Student: The target is a tetratricopeptide repeat protein from Bacteroidales.

Target sequence: MQISVLICPVYINKNYLCVSESRKTKEMEQIDNLKELINQGDVDTAIKQLDQLLQDTSAKEEKDTLYYLRGNAYRKKGDWKQALDNYQYAIEINPDSPAAQARKMAIDILNFYNKDMFNQ

Starting binder sequence: QSVKEKIKELVKLLMKAVQKGDKAKVEELEKEILEILASDESLDPEYKKEIRKFVRLVRKMPELDEDQ

A model of the two together, with the target as the first chain:
Amino acid sequence: MQISVLICPVYINKNYLCVSESRKTKEMEQIDNLKELINQGDVDTAIKQLDQLLQDTSAKEEKDTLYYLRGNAYRKKGDWKQALDNYQYAIEINPDSPAAQARKMAIDILNFYNKDMFNQ
Amino acid sequence: QSVKEKIKELVKLLMKAVQKGDKAKVEELEKEILEILASDESLDPEYKKEIRKFVRLVRKMPELDEDQ
């Protein structure tokens, strides 16, 4: 039984399903490219792209991931305030986001660095 | 140069490496700090315990970035 072929008239026009999966794959590739930019230290380019994606309504389903990545980019830029804020934005959308652990670790690291015991 | 001042200097370098996500540098600095703490007899044991906790915590941050 070829249910997906017979039920979907667009499969007669083969490109409909391929276009839909191609757009989803393209979005995953864009996220992978952003991760690579951040890993390489090209954080300003990554932040510009993330700003644009977060303003674009077409990226709604991956917003928690985008905020998490922008948090990572800001951290590598040395902007800890923006890093923590963006991690929190991700957590508010998805409490199971990796940003939850990243935010906790960042706070713990910053608190330790500022301890009197360490700095005296 | 006291051992405590050396540890403080290494921890500052470690923080910068963690900020940048430089995993190789983080591992290098972790090793150096832990070796100094293991061989040292002059530092307060509670201070050494806190530094080891910090080193372990900081090491996780670069690994988390790679798992993305």
């Amino acid at each position: 039984m070829q249910i997906s072929v017979l039920i979907c008239p667009v499969y007669i026009n083969k490109n409909y399903l391929c276009v839909s999966e191609s757009r989803k794959t393209k979005e995953m590739e864009q996220i992978d490219n952003l991760k690579e930019l951040i890993n390489q230290g090209d954080v300003d380019t990554a932040i510009k792209q993330l700003d644009q994606l977060l303003q674009d309504t077409s990226a709604k389903e991956e917003k928690d991931t985008l905020y998490y990545l922008r948090g990572n980019a800001y951290r590598k830029k040395g902007d800890w305030k923006q890093a923590l804020d963006n991690y929190q934005y991700a957590i508010e959308i998805n409490p199971d986001s990796p940003a939850a652990q990243a935010r906790k670790m960042a706070i713990d690291i910053l608190n330790f660095y500022n301890k009197d015991m360490f700095n005296q | 140069q006291s051992v405590k001042e050396k540890i403080k200097e290494l921890v500052k370098l470690l923080m910068k490496a963690v900020q940048k996500g430089d995993k190789a540098k983080v591992e290098e600095l972790e090793k150096e700090i832990l070796e100094i703490l293991a061989s040292d007899e002059s530092l307060d044991p509670e201070y050494k315990k806190e530094i080891r906790k910090f080193v372990r915590l900081v090491r996780k941050m670069p690994e988390l970035d790679e798992d993305q």

Tutor: Every structure and outcome here is computed, and no judgement of interface quality has been tested by experiment.

Student: How does the binder fare with V11→G + G21→E + I51→L?

Tutor: It comes out behind the starting design, our first reference, and the prediction cannot place it reliably. In the reference, V11 on helix 1 rests against target F118, loop residue G21 grazes target R75 and K76, and I51 makes no lasting contact. Glycine removes a hydrophobic side chain and tends to destabilize helices, which may contribute.

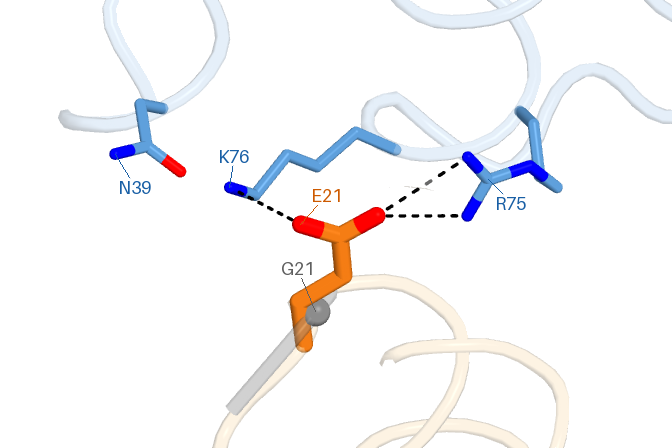
G21→E near target N39, R75 and K76, with the old side chain gray, the new one orange and target residues blue. In every panel, a dashed line is a polar contact in that particular model; the text counts only contacts that most of the models share.

Student: What about K8→S + G21→E + F54→V?

Tutor: This variant also falls behind, with its position uncertain. Binder K8 lies against target F118 and hydrogen-bonds to the backbone of Q120, while F54 on helix 3 meets target F112. Both replacements are shorter and may not reach those partners. G21→E is common to both variants so far, but neither isolates it.

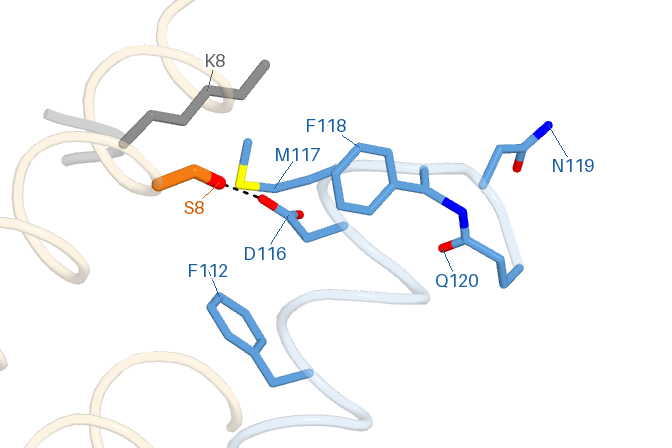
K8→S beside target F118, N119 and Q120.

Student: And V18→N + E50→R + L57→F?

Tutor: That lands far behind, with no dependable placement. Binder V18 hydrogen-bonds through its backbone to target R75, and L57 nestles against target D108 and I109. Asparagine keeps the backbone but suits helices poorly, and phenylalanine may fit badly in leucine's space. E50→R also puts a positive charge near target K115. Any of these could contribute.

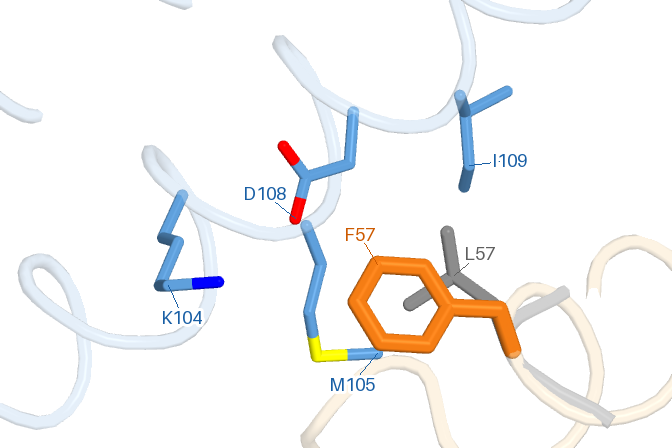
L57→F near target M105, D108 and I109, with the variant laid onto the earlier design's pose.

Student: What happens with F54→I + L57→I?

Tutor: The prediction puts it behind and leaves its placement unresolved. Both positions stay hydrophobic, but the ring against target F112 is gone, and the side chain facing D108 and I109 now branches closer to the backbone. I infer that shape matters on this part of helix 3.

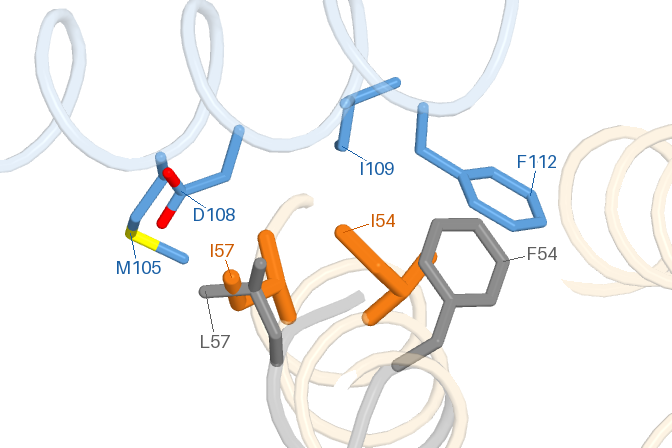
L57→I and F54→I facing target D108, I109 and F112.

Student: How about E50→D + F54→L?

Tutor: It trails the reference, again without a reliable position. Binder E50 only brushes target F112, K115 and M117, and aspartate shortens its reach. Valine, isoleucine and leucine at 54 have now all appeared in variants that fall behind. That suggests target F112 favors an aromatic partner, though each came with other substitutions.

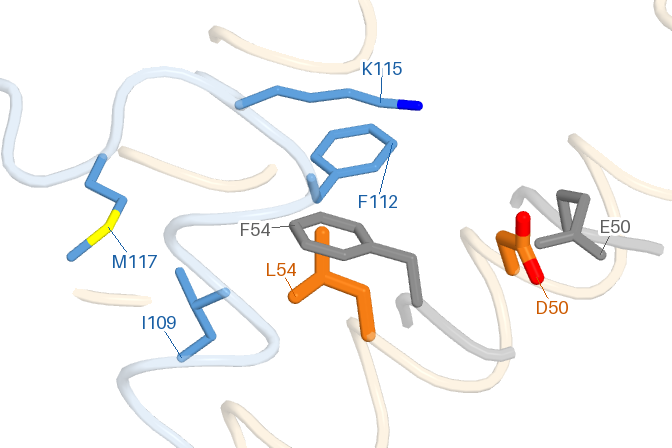
F54→L and E50→D near target F112, K115 and M117.

Student: What does M15→E + I51→K do?

Tutor: It comes out behind, and the model cannot settle where it sits. Binder M15 on helix 1 touches target I109 and Y113, a hydrophobic surface where burying a charge would probably be costly. I51 has no regular target contact, but a lysine there could disturb the binder's own core.

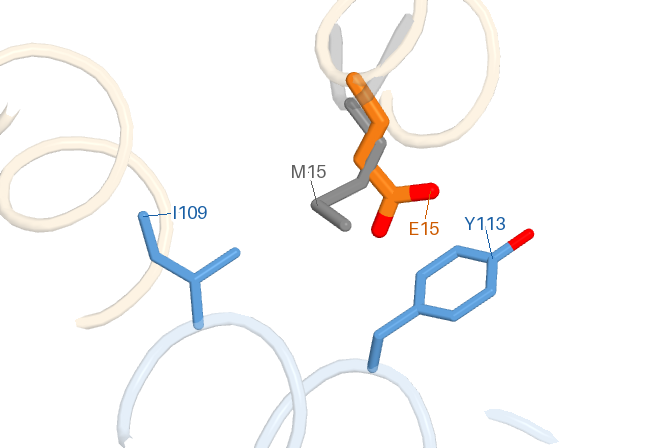
M15→E beside target I109 and Y113, with the variant laid onto the earlier design's pose.

Student: And Q19→L + K60→E?

Tutor: Behind again, with no trustworthy arrangement of the complex. Binder Q19 lies against target K76, G78 and W80, and its backbone hydrogen-bonds to R75. Leucine could keep that bond but lacks the polar tip. K60→E reverses a charge beside target M105. These contacts don't reveal which matters.

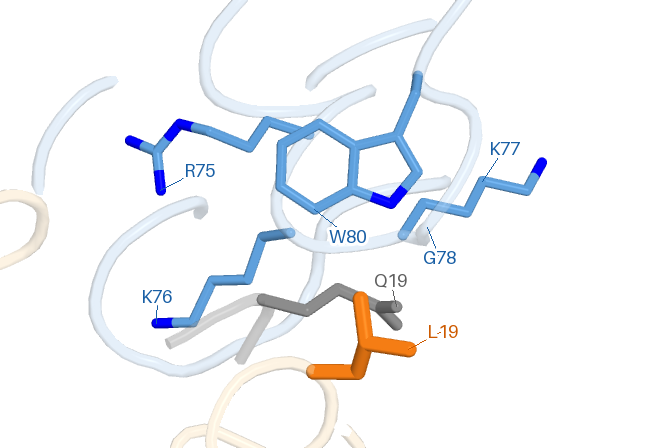
Q19→L near target R75, K76, G78 and W80.

Student: Where does V11→M + M15→T + L57→D land?

Tutor: Far behind, and its placement is uncertain. Binder position 11 grows beside target F118, while 15 becomes smaller and more polar, and 57 gains a charge next to target D108. Both 15 and 57 normally cover target I109, so lost hydrophobic burial and charge repulsion are plausible causes.

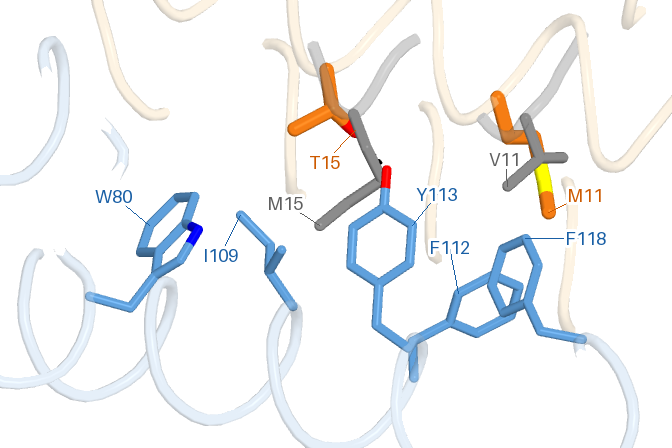
M15→T and V11→M near target I109, Y113 and F118.

Student: What about E46→A + L64→H?

Tutor: This one comes out behind too. Binder position 46 has no consistent target contact before or after. L64, late in helix 3, sits against target A102 and M105, whereas the histidine in this variant only skims target Y68. Losing that packing may explain the drop. The starting design remains the reference.

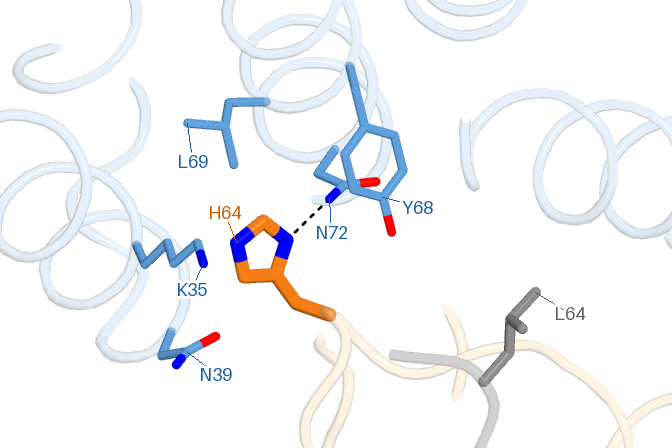
L64→H near target Y68, L69 and N72, with the old binder laid onto the new pose.

Student: How does A38→D + M61→F do?

Tutor: It comes out ahead in the prediction and becomes the reference. Binder F61 keeps methionine's contacts with target R75, M105, A106 and I109, and adds A102. A broad, rigid ring plausibly fills this largely hydrophobic hollow better. Position 38 on helix 2 has no steady contact either way, so F61 is the likelier cause, although it isn't isolated.

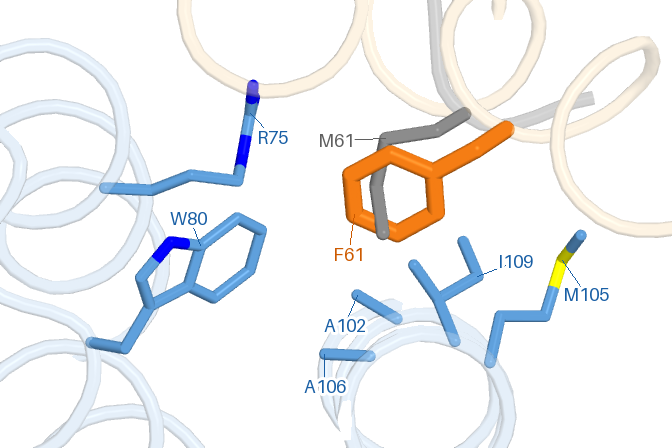
M61→F among target R75, A102, M105, A106 and I109.

Student: What about K8→V + M15→F + Y47→W?

Tutor: The prediction places it ahead, and all three substitutions carry forward. Binder F15 touches target W80, I109, L110 and Y113, just as M15 does in the preceding reference, perhaps covering them more fully. W47 on helix 3 settles against target M117, which tyrosine only grazed. V8 gives up lysine's contacts with target F118 and Q120. The larger aromatics may outweigh that loss, but the credit belongs to the set.

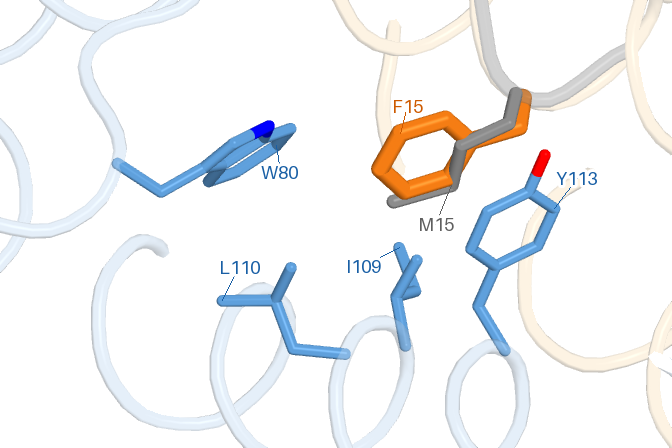
M15→F against target W80, I109, L110 and Y113.

Student: And K20→D + E50→K?

Tutor: That falls behind, so the reference stays. Binder E50 now lies against target F112 and M117 and forms a salt bridge with K115. Lysine loses the bridge and merely brushes F112. D20 loses lysine's hydrogen bond to the backbone of target K76, and binder D65 loses its salt bridge to K76 too. The missing polar contacts plausibly account for the result.

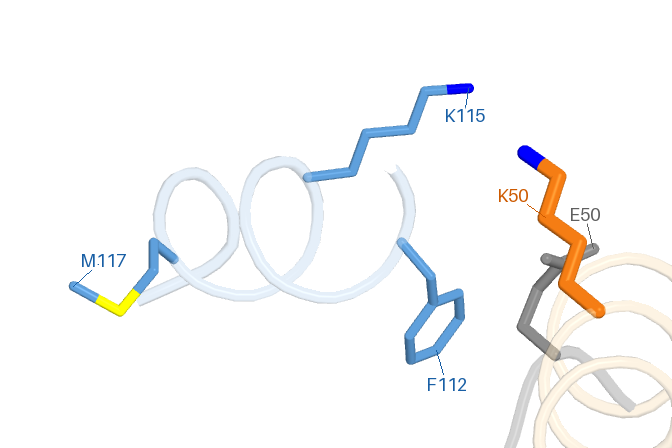
E50→K near target F112, K115 and M117.

Student: What comes of K20→D + L64→H + Q68→N?

Tutor: It comes out ahead and is the new reference. Binder H64 keeps leucine's contacts with target Q101, A102 and M105. It gives up a backbone hydrogen bond to target Y68, but leans against Y68 and P98 and hydrogen-bonds to the backbone of P98. The binder's terminal N68 also rests on those two residues, and D20 hydrogen-bonds through its own backbone to target K76.

Elsewhere, binder K4 and W47 gain contact with target Q120, while the salt bridges to target K115 and K76 disappear, as does binder K12's contact with Y113. Both K20→D and L64→H appeared earlier in variants that fell behind, so their value may depend on the surrounding substitutions.

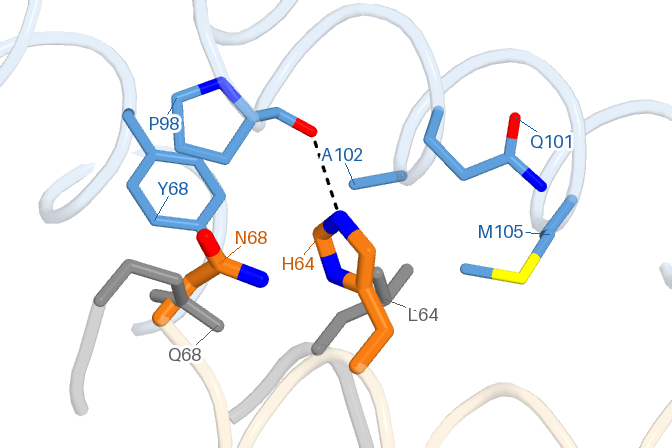
L64→H and Q68→N beside target Y68, P98, Q101, A102 and M105.

Student: How about S39→E + K60→E + D65→E?

Tutor: It drops far behind. Binder E65 keeps the salt bridge with target R75, E60 touches target M105 more than lysine did, and position 39 stays off the interface. Binder K12 regains target Y113, but K4 loses Q120 and H64 loses its packing against Y68. Those shifts don't readily explain so large a drop.

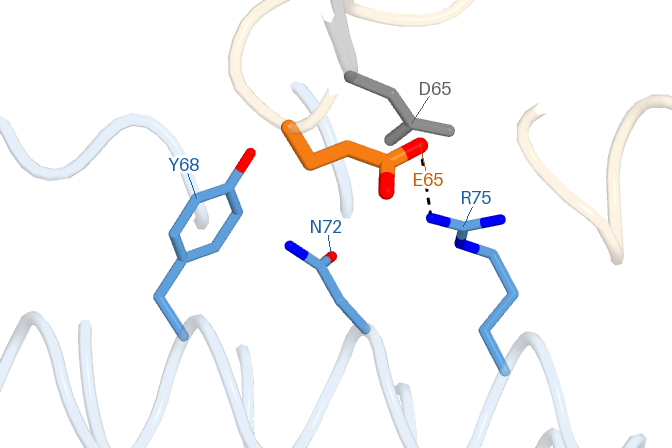
D65→E near target Y68, N72 and R75.

Student: What about F15→V + F61→L + H64→Q?

Tutor: The prediction puts it far behind. The binder shifts on the target, with V15 only grazing target W80 and Y113, and L61 keeping just M105. Q64 retains the hydrogen bond to target P98 but no longer lies against P98 or Y68. New contacts form with target F112 and R75, while binder K4 loses Q120 and V18 loses its hydrogen bond to R75. The smaller side chains probably leave the hydrophobic surface underfilled.

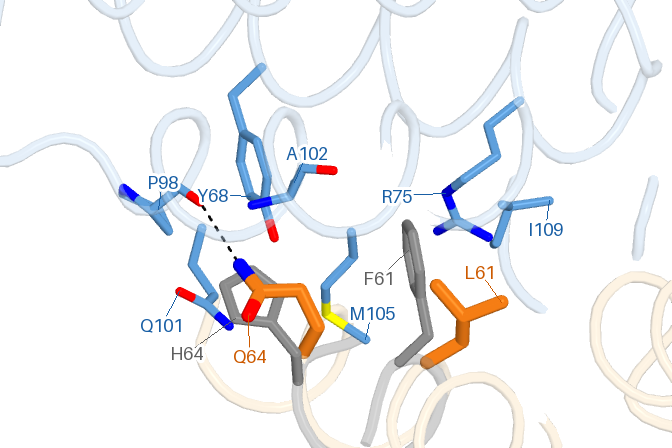
H64→Q and F61→L near target Y68, R75, P98, A102, M105 and I109.

Student: And F15→M + W47→S + L57→F?

Tutor: It comes out far behind, with no reliable placement. Binder position 15 loses its ring, and serine is probably too small to replace W47, which hydrogen-bonds to the backbone of target M117 and touches Q120. Methionine at 15 was compatible with a defined pose earlier, so I suspect the other two more. L57→F has appeared twice, both times in variants far behind, though never alone.

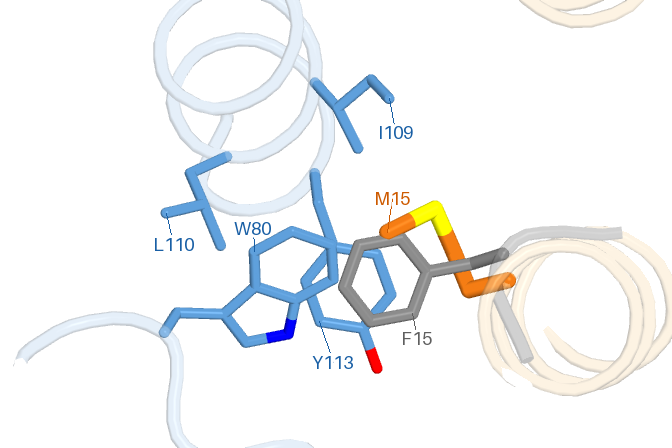
F15→M beside target W80, I109, L110 and Y113.

Student: Which design is best overall?

Tutor: The reference carrying K8→V + M15→F + K20→D + A38→D + Y47→W + M61→F + L64→H + Q68→N. It comes out far ahead of the start, and its interface is predicted with confidence.

Final binder sequence: QSVKEKIVELVKLLFKAVQDGDKAKVEELEKEILEILDSDESLDPEWKKEIRKFVRLVRKFPEHDEDN

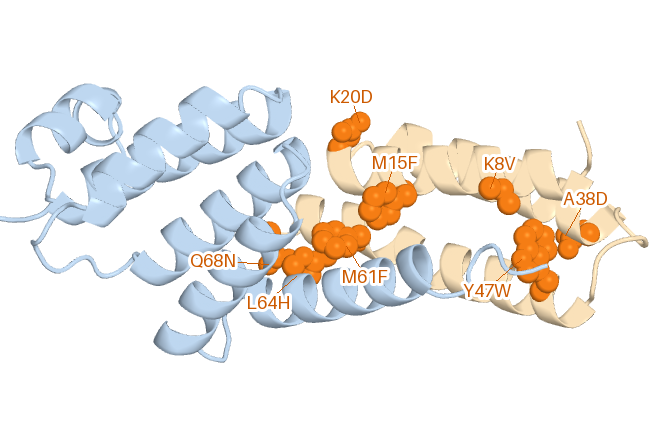
The whole final complex, with the target pale blue, the binder pale orange and side chains that differ from the start as orange spheres.

Student: So what does this target want from a binder?

Tutor: The predictions favor hydrophobic coverage around target I109, supplied by helices 1 and 3. Binder F15 covers the patch with W80 and Y113, F61 fills the hollow by A102, M105 and A106, and F54 meets F112, with L57 and V58 alongside. Toward the target's C-terminus, they favor a large aromatic at binder position 47 against M117 and Q120, with valines at 8 and 11 meeting target F118 and Y113.

Polar contacts border this core. Target R75 takes a salt bridge from binder D65 and backbone hydrogen bonds from V18 and Q19, whose side chain also meets target W80. Binder H64 and N68 together cover target Y68 and P98.

Since every variant combines substitutions, the cautions are inferences. The predictions argue against small or charged side chains at binder position 15, shrinking the aromatics at 47, 54 and 61, replacing leucine at 57, and a positive charge at 50 near target K115.